# Fitting a minibinder to a cupin domain protein

The target is a cupin domain-containing protein from Fusobacteriaceae, possibly just one domain of it, and the binder is an 89-residue miniprotein.

Target sequence: MNNINIGSKIREFRLSKKFSLKALAEAAGVSSSLLSQIEKGSANPSINTIKHIADVLDTPLFLFFKNEAPMDSFIVRKEERRSMSFFKGEGTSYELLTPDLSGDIEFMILSLQPGTESSDKRREHKGEEVAYILEGSVKLYLEGEKFTLLQGDSAKINPAMKHKWKNEGEEDAKIIFAINPPCF

Starting design: GPEDDTEITVAESDKNVTVTMTNAEGEIVIVTAPRRPAEVIKDVLEKLGITFVKQETDRTFVFRVSPDEVGSQDDMKDLAKVFLTLHVN

Computed backbone of the complex, before any changes:
């Protein structure tokens, strides 16, 4: 069912973070009346309004859209994985191995075609990451070092270590990884 | 202006729903999920103030949004994460 209640989620996080309606409204740049209407479902906020509220609450935007888990929430079939591709160049994609992004563990497959990389810049995140090379070979740039990983190799990336994956080979590469807490 | 808008296309196939977002710089974010009624995604987009433009086919819907709301690739990724989180029962 399409019972998405953004307003009730905003209220839930507001209360858990100990914000009064007035304090959140002021910090997010909206009137208390508008925020009250949003929480009750009487008004639809713009994306920028939701982003401002999410920023004030230090809460990922997508959590406001989390609904009840369906009956198939435990199993992800290979052909029913959710995926995201985001890059200027082609050949990089992520597949979710969990039913959605919610929860304490981010669990995904990164696919890299030859010459592609996980990001333009090296990234860092709060979560501890573990990774395993499912197929192909890949370079792991980790702080100031570079490591070649082959199929069957694994890596642990400690919290806040700057890193990037790059496929400098001639075959497709796939990396399964998990991050706790999620940084997606 | 309208030529700077981010275009969002929702396309339903037999197995999947695909949401493709393209900004004025030509950057692209694509989300694919197991088949979801495109109507649910359309409802979410419209609740976010994203403008429906046209239905190109029985299964393809086109939307546009101001780059002030969704313009950068990071903006498009943030919206895409919403669709990675939605469940339709």
């Amino acid at each position: 069912m399409n019972n998405i209640n953004i307003g009730s989620k905003i209220r839930e996080f507001r209360l858990s973070k100990k914000f009064s309606l007035k304090a959140l409204a002021e910090a997010a740049g909206v009137s208390s009346s508008l925020l009250s209407q949003i929480e009750k479902g009487s008004a639809n906020p713009s994306i920028n309004t939701i982003k401002h509220i999410a920023d004030v609450l230090d809460t990922p935007l997508f959590l406001f859209f989390k609904n009840e888990a369906p009956m198939d929430s435990f199993i992800v079939r290979k052909e029913e994985r959710r995926s995201m591709s985001f890059f200027k160049g082609e050949g990089t994609s992520y597949e979710l191995l969990t039913p959605d992004l919610s929860g304490d563990i981010e669990f995904m497959i990164l696919s890299l075609q030859p010459g592609t990389e996980s990001s333009d810049k090296r990234r860092e995140h709060k979560g501890e990451e573990v990774a395993y090379i499912l197929e192909g070979s890949v370079k792991l740039y980790l702080e100031g070092e570079k490591f070649t990983l082959l199929q069957g190799d694994s890596a642990k990336i400690n919290p806040a270590m700057k890193h990037k994956w790059k496929n400098e080979g001639e075959e497709d590469a796939k990396i399964i990884f998990a991050i706790n807490p999620p940084c997606f | 202006g309208p030529e700077d808008d981010t275009e969002i296309t929702v396309a339903e196939s037999d197995k999947n729903v695909t949401v493709t977002m393209t900004n004025a710089e030509g950057e692209i974010v694509i989300v694919t999920a197991p088949r979801r009624p495109a109507e649910v995604i359309k409802d979410v987009l419209e609740k976010l103030g994203i403008t429906f433009v046209k239905q190109e086919t029985d299964r393809t819907f086109v939307f546009r949004v101001s780059p002030d709301e969704v313009g950068s690739q990071d903006d498009m990724k943030d919206l895409a994460k919403v669709f990675l989180t939605l469940h339709v029962n």

The structures and outcomes here all come from computer prediction, and none was measured at the bench. Throughout, target residues are labelled as such, and all others belong to the binder.

The starting design lays its third strand alongside a target strand, with I30 and T32 making backbone hydrogen bonds to target S85 and S83. Its first helix sets V44 and L48 against target F65, and the loop residue E69 hydrogen-bonds to target N48. In the second helix, D75 forms a salt bridge with target K51, while K81, V82 and L84 cover a hydrophobic patch that includes target F62, M84, L101 and F184. Just beyond, H87 meets target N67, P99 and D100.

Each variant is built on the current lead, initially this design, and replaces it only by ranking higher.

## Variant 1

V29I + V31L + T85S + H87N ranks lower than the starting design. I29 keeps the same partners, and L31 settles against target M84. But serine, a methyl group short of threonine, loses target K66, and N87 only grazes the loops where histidine packed and hydrogen-bonded. Those losses near the binder's tail probably outweigh the gain on the strand.

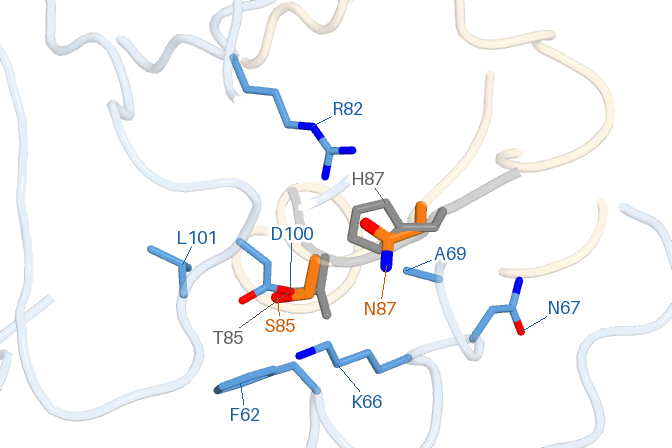
H87N and T85S near target F62, K66, N67 and D100, with old side chains in gray, new ones in orange and target residues in blue. In every panel, a dashed line is a polar contact in that particular model; the description keeps to bonds found in a majority of the models.

## Variant 2

The calculation disfavors I28V + V29F. V28 gains packing and a backbone hydrogen bond with target F87, and F29 touches target M84 and F86, as valine did. Elsewhere, K77 loses target F86 and E69 loses its backbone bond to target K51. The larger ring may disturb the fit, though the local contacts give no clear explanation.

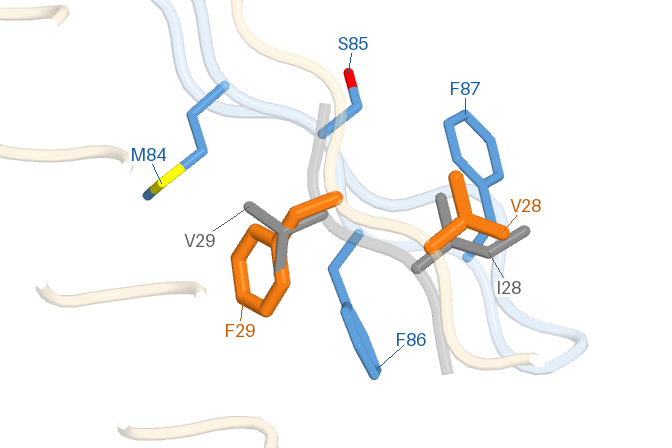
V29F and I28V beside target M84, S85, F86 and F87.

## Variant 3

V44I + I50Q + E69D + K81F ranks much lower. I44 reaches target I4 and F81 adds target M84. However, polar Q50 all but leaves target I47, and the shorter D69 drops glutamate's hydrogen bonds to target I47, N48 and K51. A looser hold on that target helix may contribute, as may replacing a flexible lysine with a rigid ring.

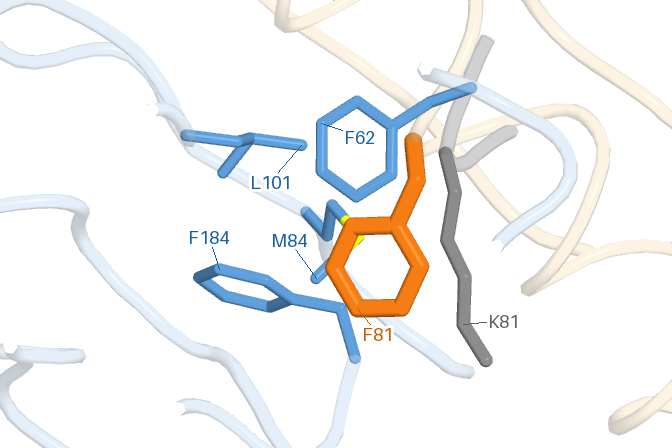
K81F among target F62, M84, L101 and F184.

## Variant 4

I30R + E69Y ranks higher and becomes the current lead, so both changes carry forward. R30 preserves the strand pairing with target S85 and adds packing against target F87. Y69 gives up hydrogen bonds to target I47 and N48 and lies against them instead, keeping the backbone bond to target K51. L48 also gains a backbone bond to target I47. Broader surface coverage plausibly helps, but neither change is tested alone.

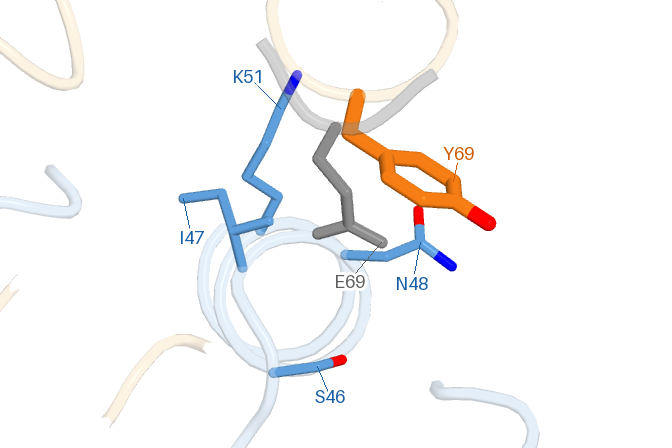
E69Y next to target S46, I47, N48 and K51.

## Variant 5

L79E + N89Q is strongly disfavored, and the prediction finds no reliable placement for the binder. In the current lead, L79 only brushes target I47 and L61, and N89 hardly meets target P70, so lost contacts explain little. A charge at position 79 may be poorly tolerated in those hydrophobic surroundings, or may unsettle the second helix.

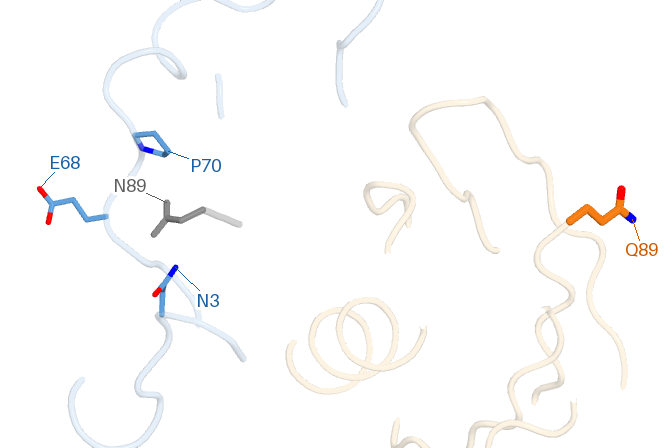
N89Q near target N3, E68 and P70, with the variant laid onto the earlier design's pose.

## Variant 6

R30K + L48I + D75L + L84M falls far below the current lead. K30 keeps the strand pairing but loses target F87. L75 cannot form aspartate's salt bridge with target K51, although D78 picks one up. I48 and M84 retain their predecessors' partners, which leaves positions 30 and 75 as the visible suspects without clearing the other changes.

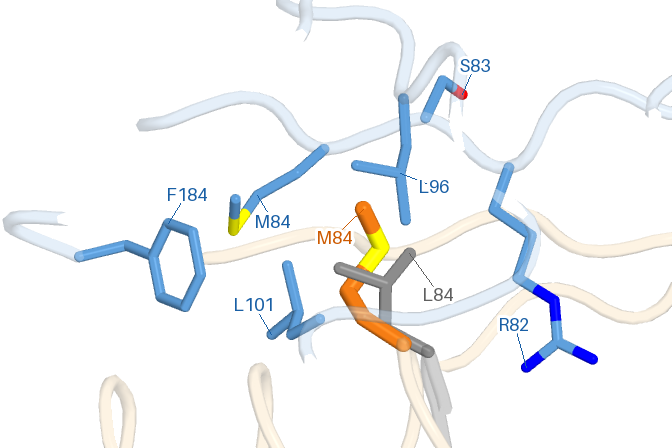
L84M surrounded by target R82, S83, M84, L96, L101 and F184.

## Variant 7

The calculation strongly disfavors K47V + D78E. In the first helix, V47 trades lysine's contact with target N44 for one with target I6, while the longer E78 reaches target L61. Farther away, E27 loses its salt bridge with target K88. Bringing a carboxylate against a leucine could be costly, but the contacts do not readily account for so large a drop.

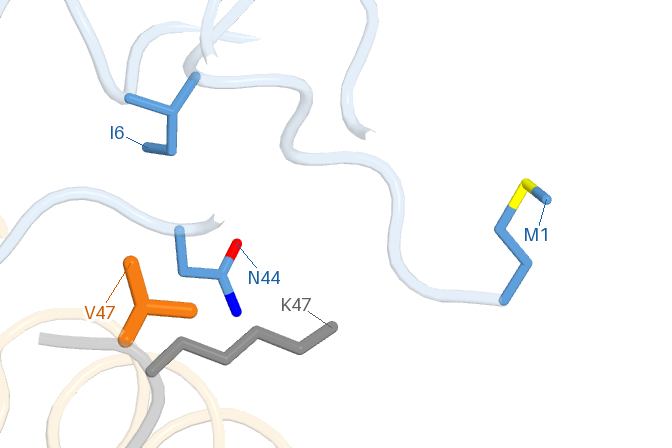
K47V with target M1, I6 and N44.

## Variant 8

R30N + T32W + V70W + K81W ranks far lower, with no trustworthy model of the complex. In the current lead, R30 and T32 pair with the target strand, V70 sits near target I47, and K81 lies against target F62, L101 and F184. Three tryptophans may simply be too much bulk for these sites.

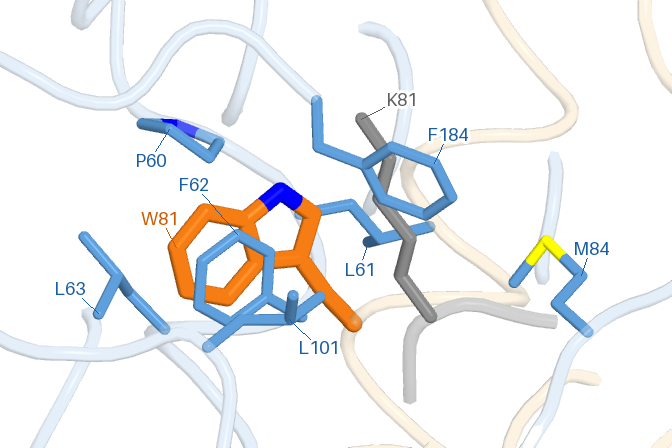
K81W near target F62, M84, L101 and F184, with the variant laid onto the earlier design's pose.

## Variant 9

I50L + D75S + L86K + N89S is heavily disfavored. L50 lets go of target I47, and S75 cannot sustain the salt bridge with target K51. K86 leaves the hydrophobic target I4 for target I75, R82 and P99, while S89 makes little contact. The charged lysine appears to reroute the tail, and its new hydrogen bonds evidently do not offset the combined losses.

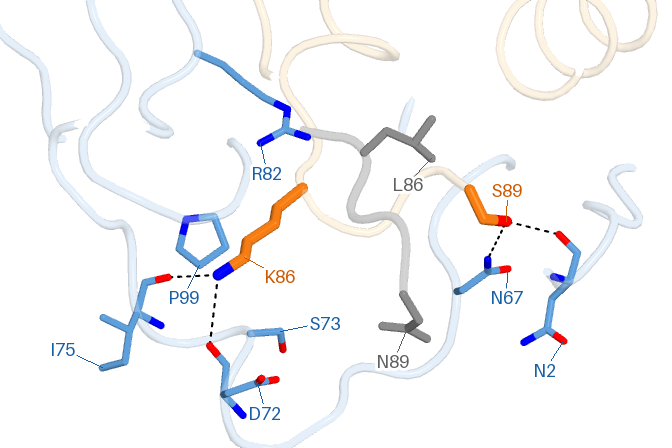
L86K and N89S near target N67, I75, R82 and P99, with the old binder laid onto the new pose.

## Variant 10

With K47D + L84N, the design ranks much lower. D47 still touches target N44. N84 keeps the backbone bond to target R82 but loses leucine's packing against target S83, M84 and L101. A small polar amide is a poor match for this largely hydrophobic pocket, making it the likelier culprit, although the charge reversal at position 47 could also matter.

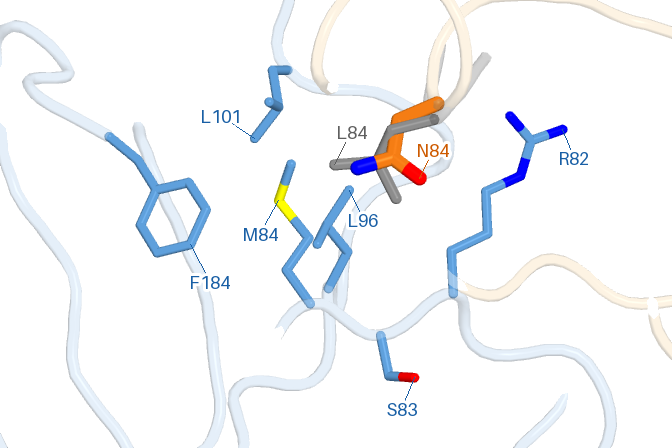
L84N facing target R82, S83, M84, L96, L101 and F184.

## Variant 11

D43T + L48P + V65I + H87N also lands far below the current lead. T43 gains target I4 and F65, and I65 has no lasting target contact. P48 shifts from target I47 and F65 to target N44, P45 and S46, perhaps because proline, lacking a backbone NH, distorts the first helix. N87 again gives up histidine's packing and its hydrogen bond to target D100.

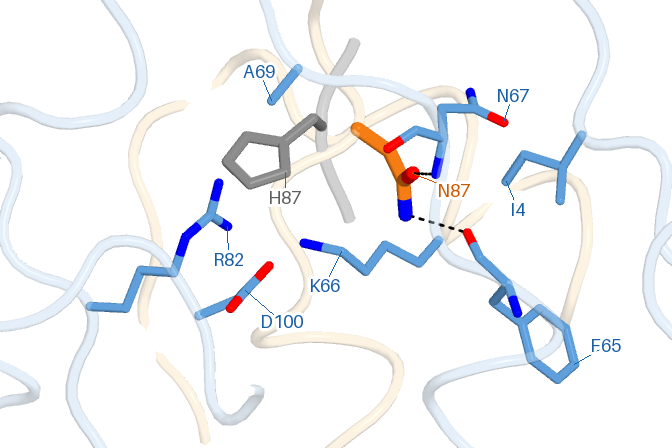
H87N near target K66, N67, A69, R82 and D100.

## Variant 12

E27Q + V29A + R36K + Q73M is strongly disfavored. Neutral Q27 loses the salt bridge with target K88, and little A29 no longer reaches target M84. M73 rests on target F86 as glutamine did. K36 no longer sits close to the like-charged target R82, but any relief seems outweighed by thinner contact along the strand.

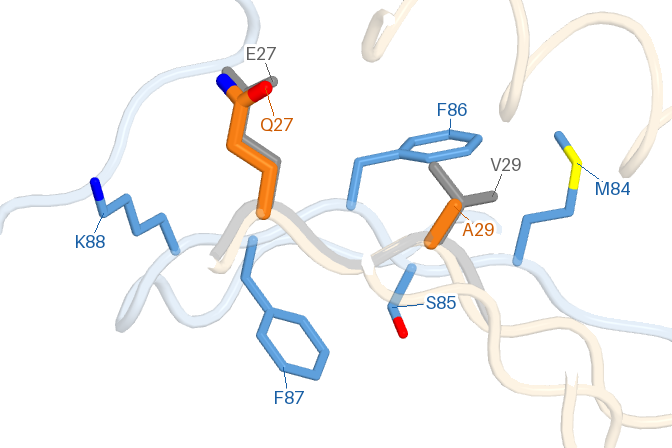
V29A and E27Q along target M84, S85, F86, F87 and K88.

## Variant 13

D43P + L48I + L79Q + L84F ranks far lower and yields no dependable binding position. Proline could disrupt the first helix, where D43 had no stable target contact. The other changes replace leucines: L48 on target I47 and F65, L79 at the edge of the interface, and L84 in its pocket. As in variant 5, a polar residue at position 79 accompanies an unresolved complex, which is suggestive but not proof.

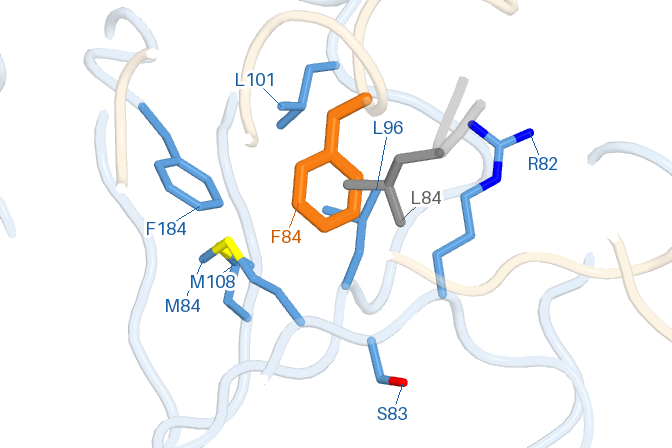
L84F among target R82, M84, L96, L101, M108 and F184.

## Variant 14

The calculation places L48Y + Q73F + K81Y + L84Y far below the current lead. The rings mostly widen contact: Y48 adds target I6, P45 and I50, F73 adds target K88, and Y81 adds target M84, while Y84 keeps leucine's partners. Yet V29, V44 and K77 lose packing, and position 81 loses its hydrogen bond to the backbone of target F184. The extra bulk may prop neighboring parts of the interface apart.

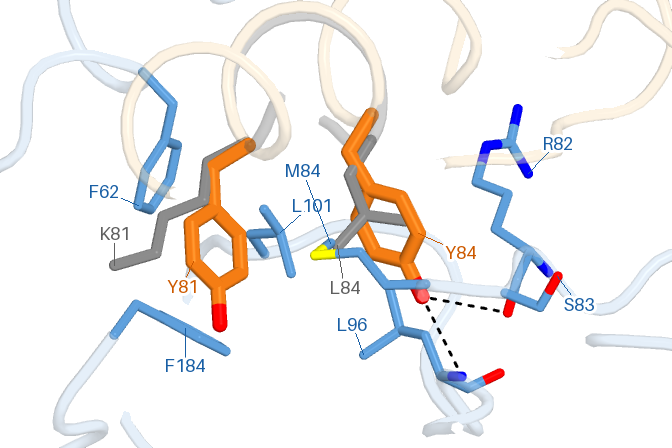
L84Y and K81Y against target F62, M84, L96, L101 and F184.

## Variant 15

P37H + K47I + F63Y + L86I is favored by the calculation, and all four changes carry forward in a new lead. H37 packs against target R82, which proline did not. The binder's I47 keeps target N44 and adds target M1, which V40 and D43 now touch too. I86 holds target I4 and gains target F65, while Y63 stays off the interface.

R36 also exchanges an unfavorable approach to target R82 for a salt bridge with target E80, though E27 loses its bridge with target K88. Better seating of the first helix and tail is a reasonable reading, with no single change isolated.

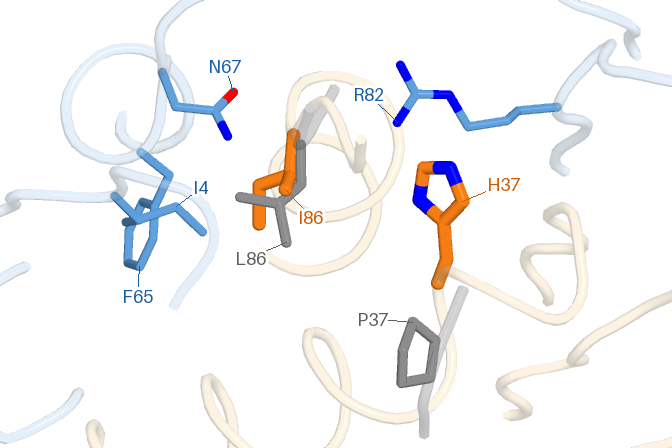
L86I and P37H with target I4, F65, N67 and R82.

## Variant 16

Y69L + H87L ranks lower than the current lead. L69 keeps all of tyrosine's partners, albeit with a smaller side chain. L87 retains the backbone bond to target N67 but loses target P70 and the hydrogen bond to target D100. Histidine's ability both to pack and to hydrogen-bond probably suits this partly polar site better.

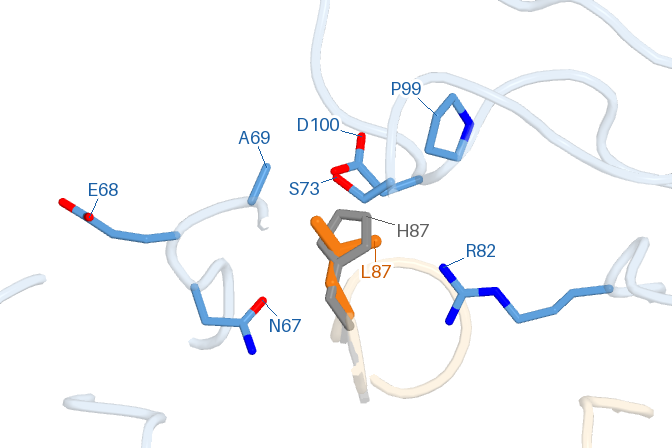
H87L near target N67, A69, P99 and D100.

## Variant 17

D75G + A80E is strongly disfavored. Glycine removes the salt bridge with target K51 and tends to destabilize helices, while E80, like alanine, only skims target M84. The first helix also loses its contacts with target M1. As in variant 6, D78 takes up a bridge to target K51 without rescuing the design.

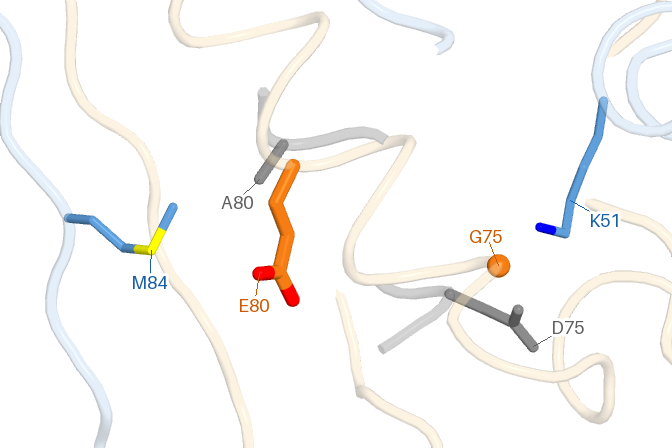
D75G and A80E with target K51 and M84.

## Variant 18

E25D + E27G + V40H + L84S ranks much lower. Positions 25 and 27 have little or no target contact before or after, and H40 touches target M1 as valine did. S84 keeps its backbone bond and target L101 but loses packing against target R82 and M84. An underfilled pocket is a likely cause, and V29, H37 and the binder's I47 lose contacts too.

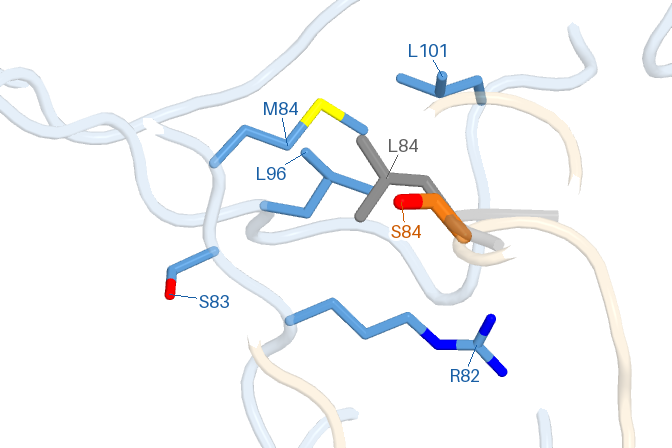
L84S facing target R82, S83, M84, L96 and L101.

## The final design and what the target wants

The best design is variant 15, which carries I30R + P37H + K47I + F63Y + E69Y + L86I. It ranks far higher than the start, and its interface is predicted with confidence.

Final sequence: GPEDDTEITVAESDKNVTVTMTNAEGEIVRVTAPRRHAEVIKDVLEILGITFVKQETDRTFVYRVSPDYVGSQDDMKDLAKVFLTIHVN

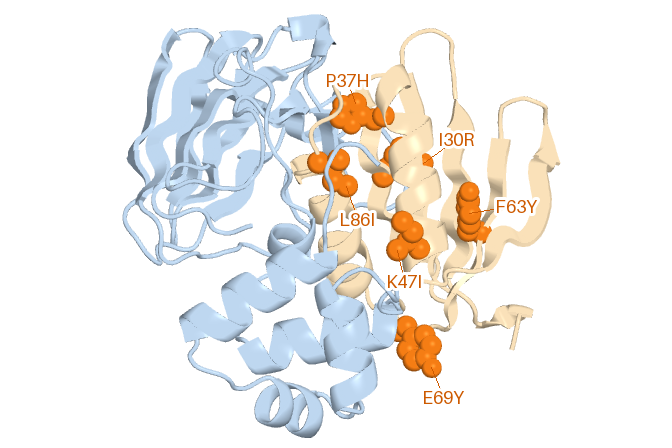
The final complex, with the target in pale blue, the binder in pale orange and side chains that differ from the start as orange spheres.

The predictions favor a binder that pairs its strand with target S83 and S85, using V29 to cover target M84 and F86, with arginine at position 30. Around target F62, F65 and L101, they favor medium-sized aliphatic side chains: V44, L48, V82, L84 and I86. Leucine looks especially well matched at position 84, where every variant with a smaller, more polar, more flexible or aromatic replacement ranks far lower.

Around that center, the preferred designs have histidine at 87 for target D100, aspartate at 75 for target K51, and lysine at 81 lying across target F62 and F184. Tyrosine at 69 covers target I47 and N48, histidine at 37 meets target R82, and isoleucine at 47 reaches target M1.

The calculation argues against aromatic rings at 48, 81 and 84, new prolines in the first helix, polar residues at 79 and a charge at 86. Because every variant combines changes, these are patterns rather than isolated effects. Overall, predicted binding improves when added packing leaves the strand pairing, the L84 pocket and the polar anchors at D75 and H87 in place.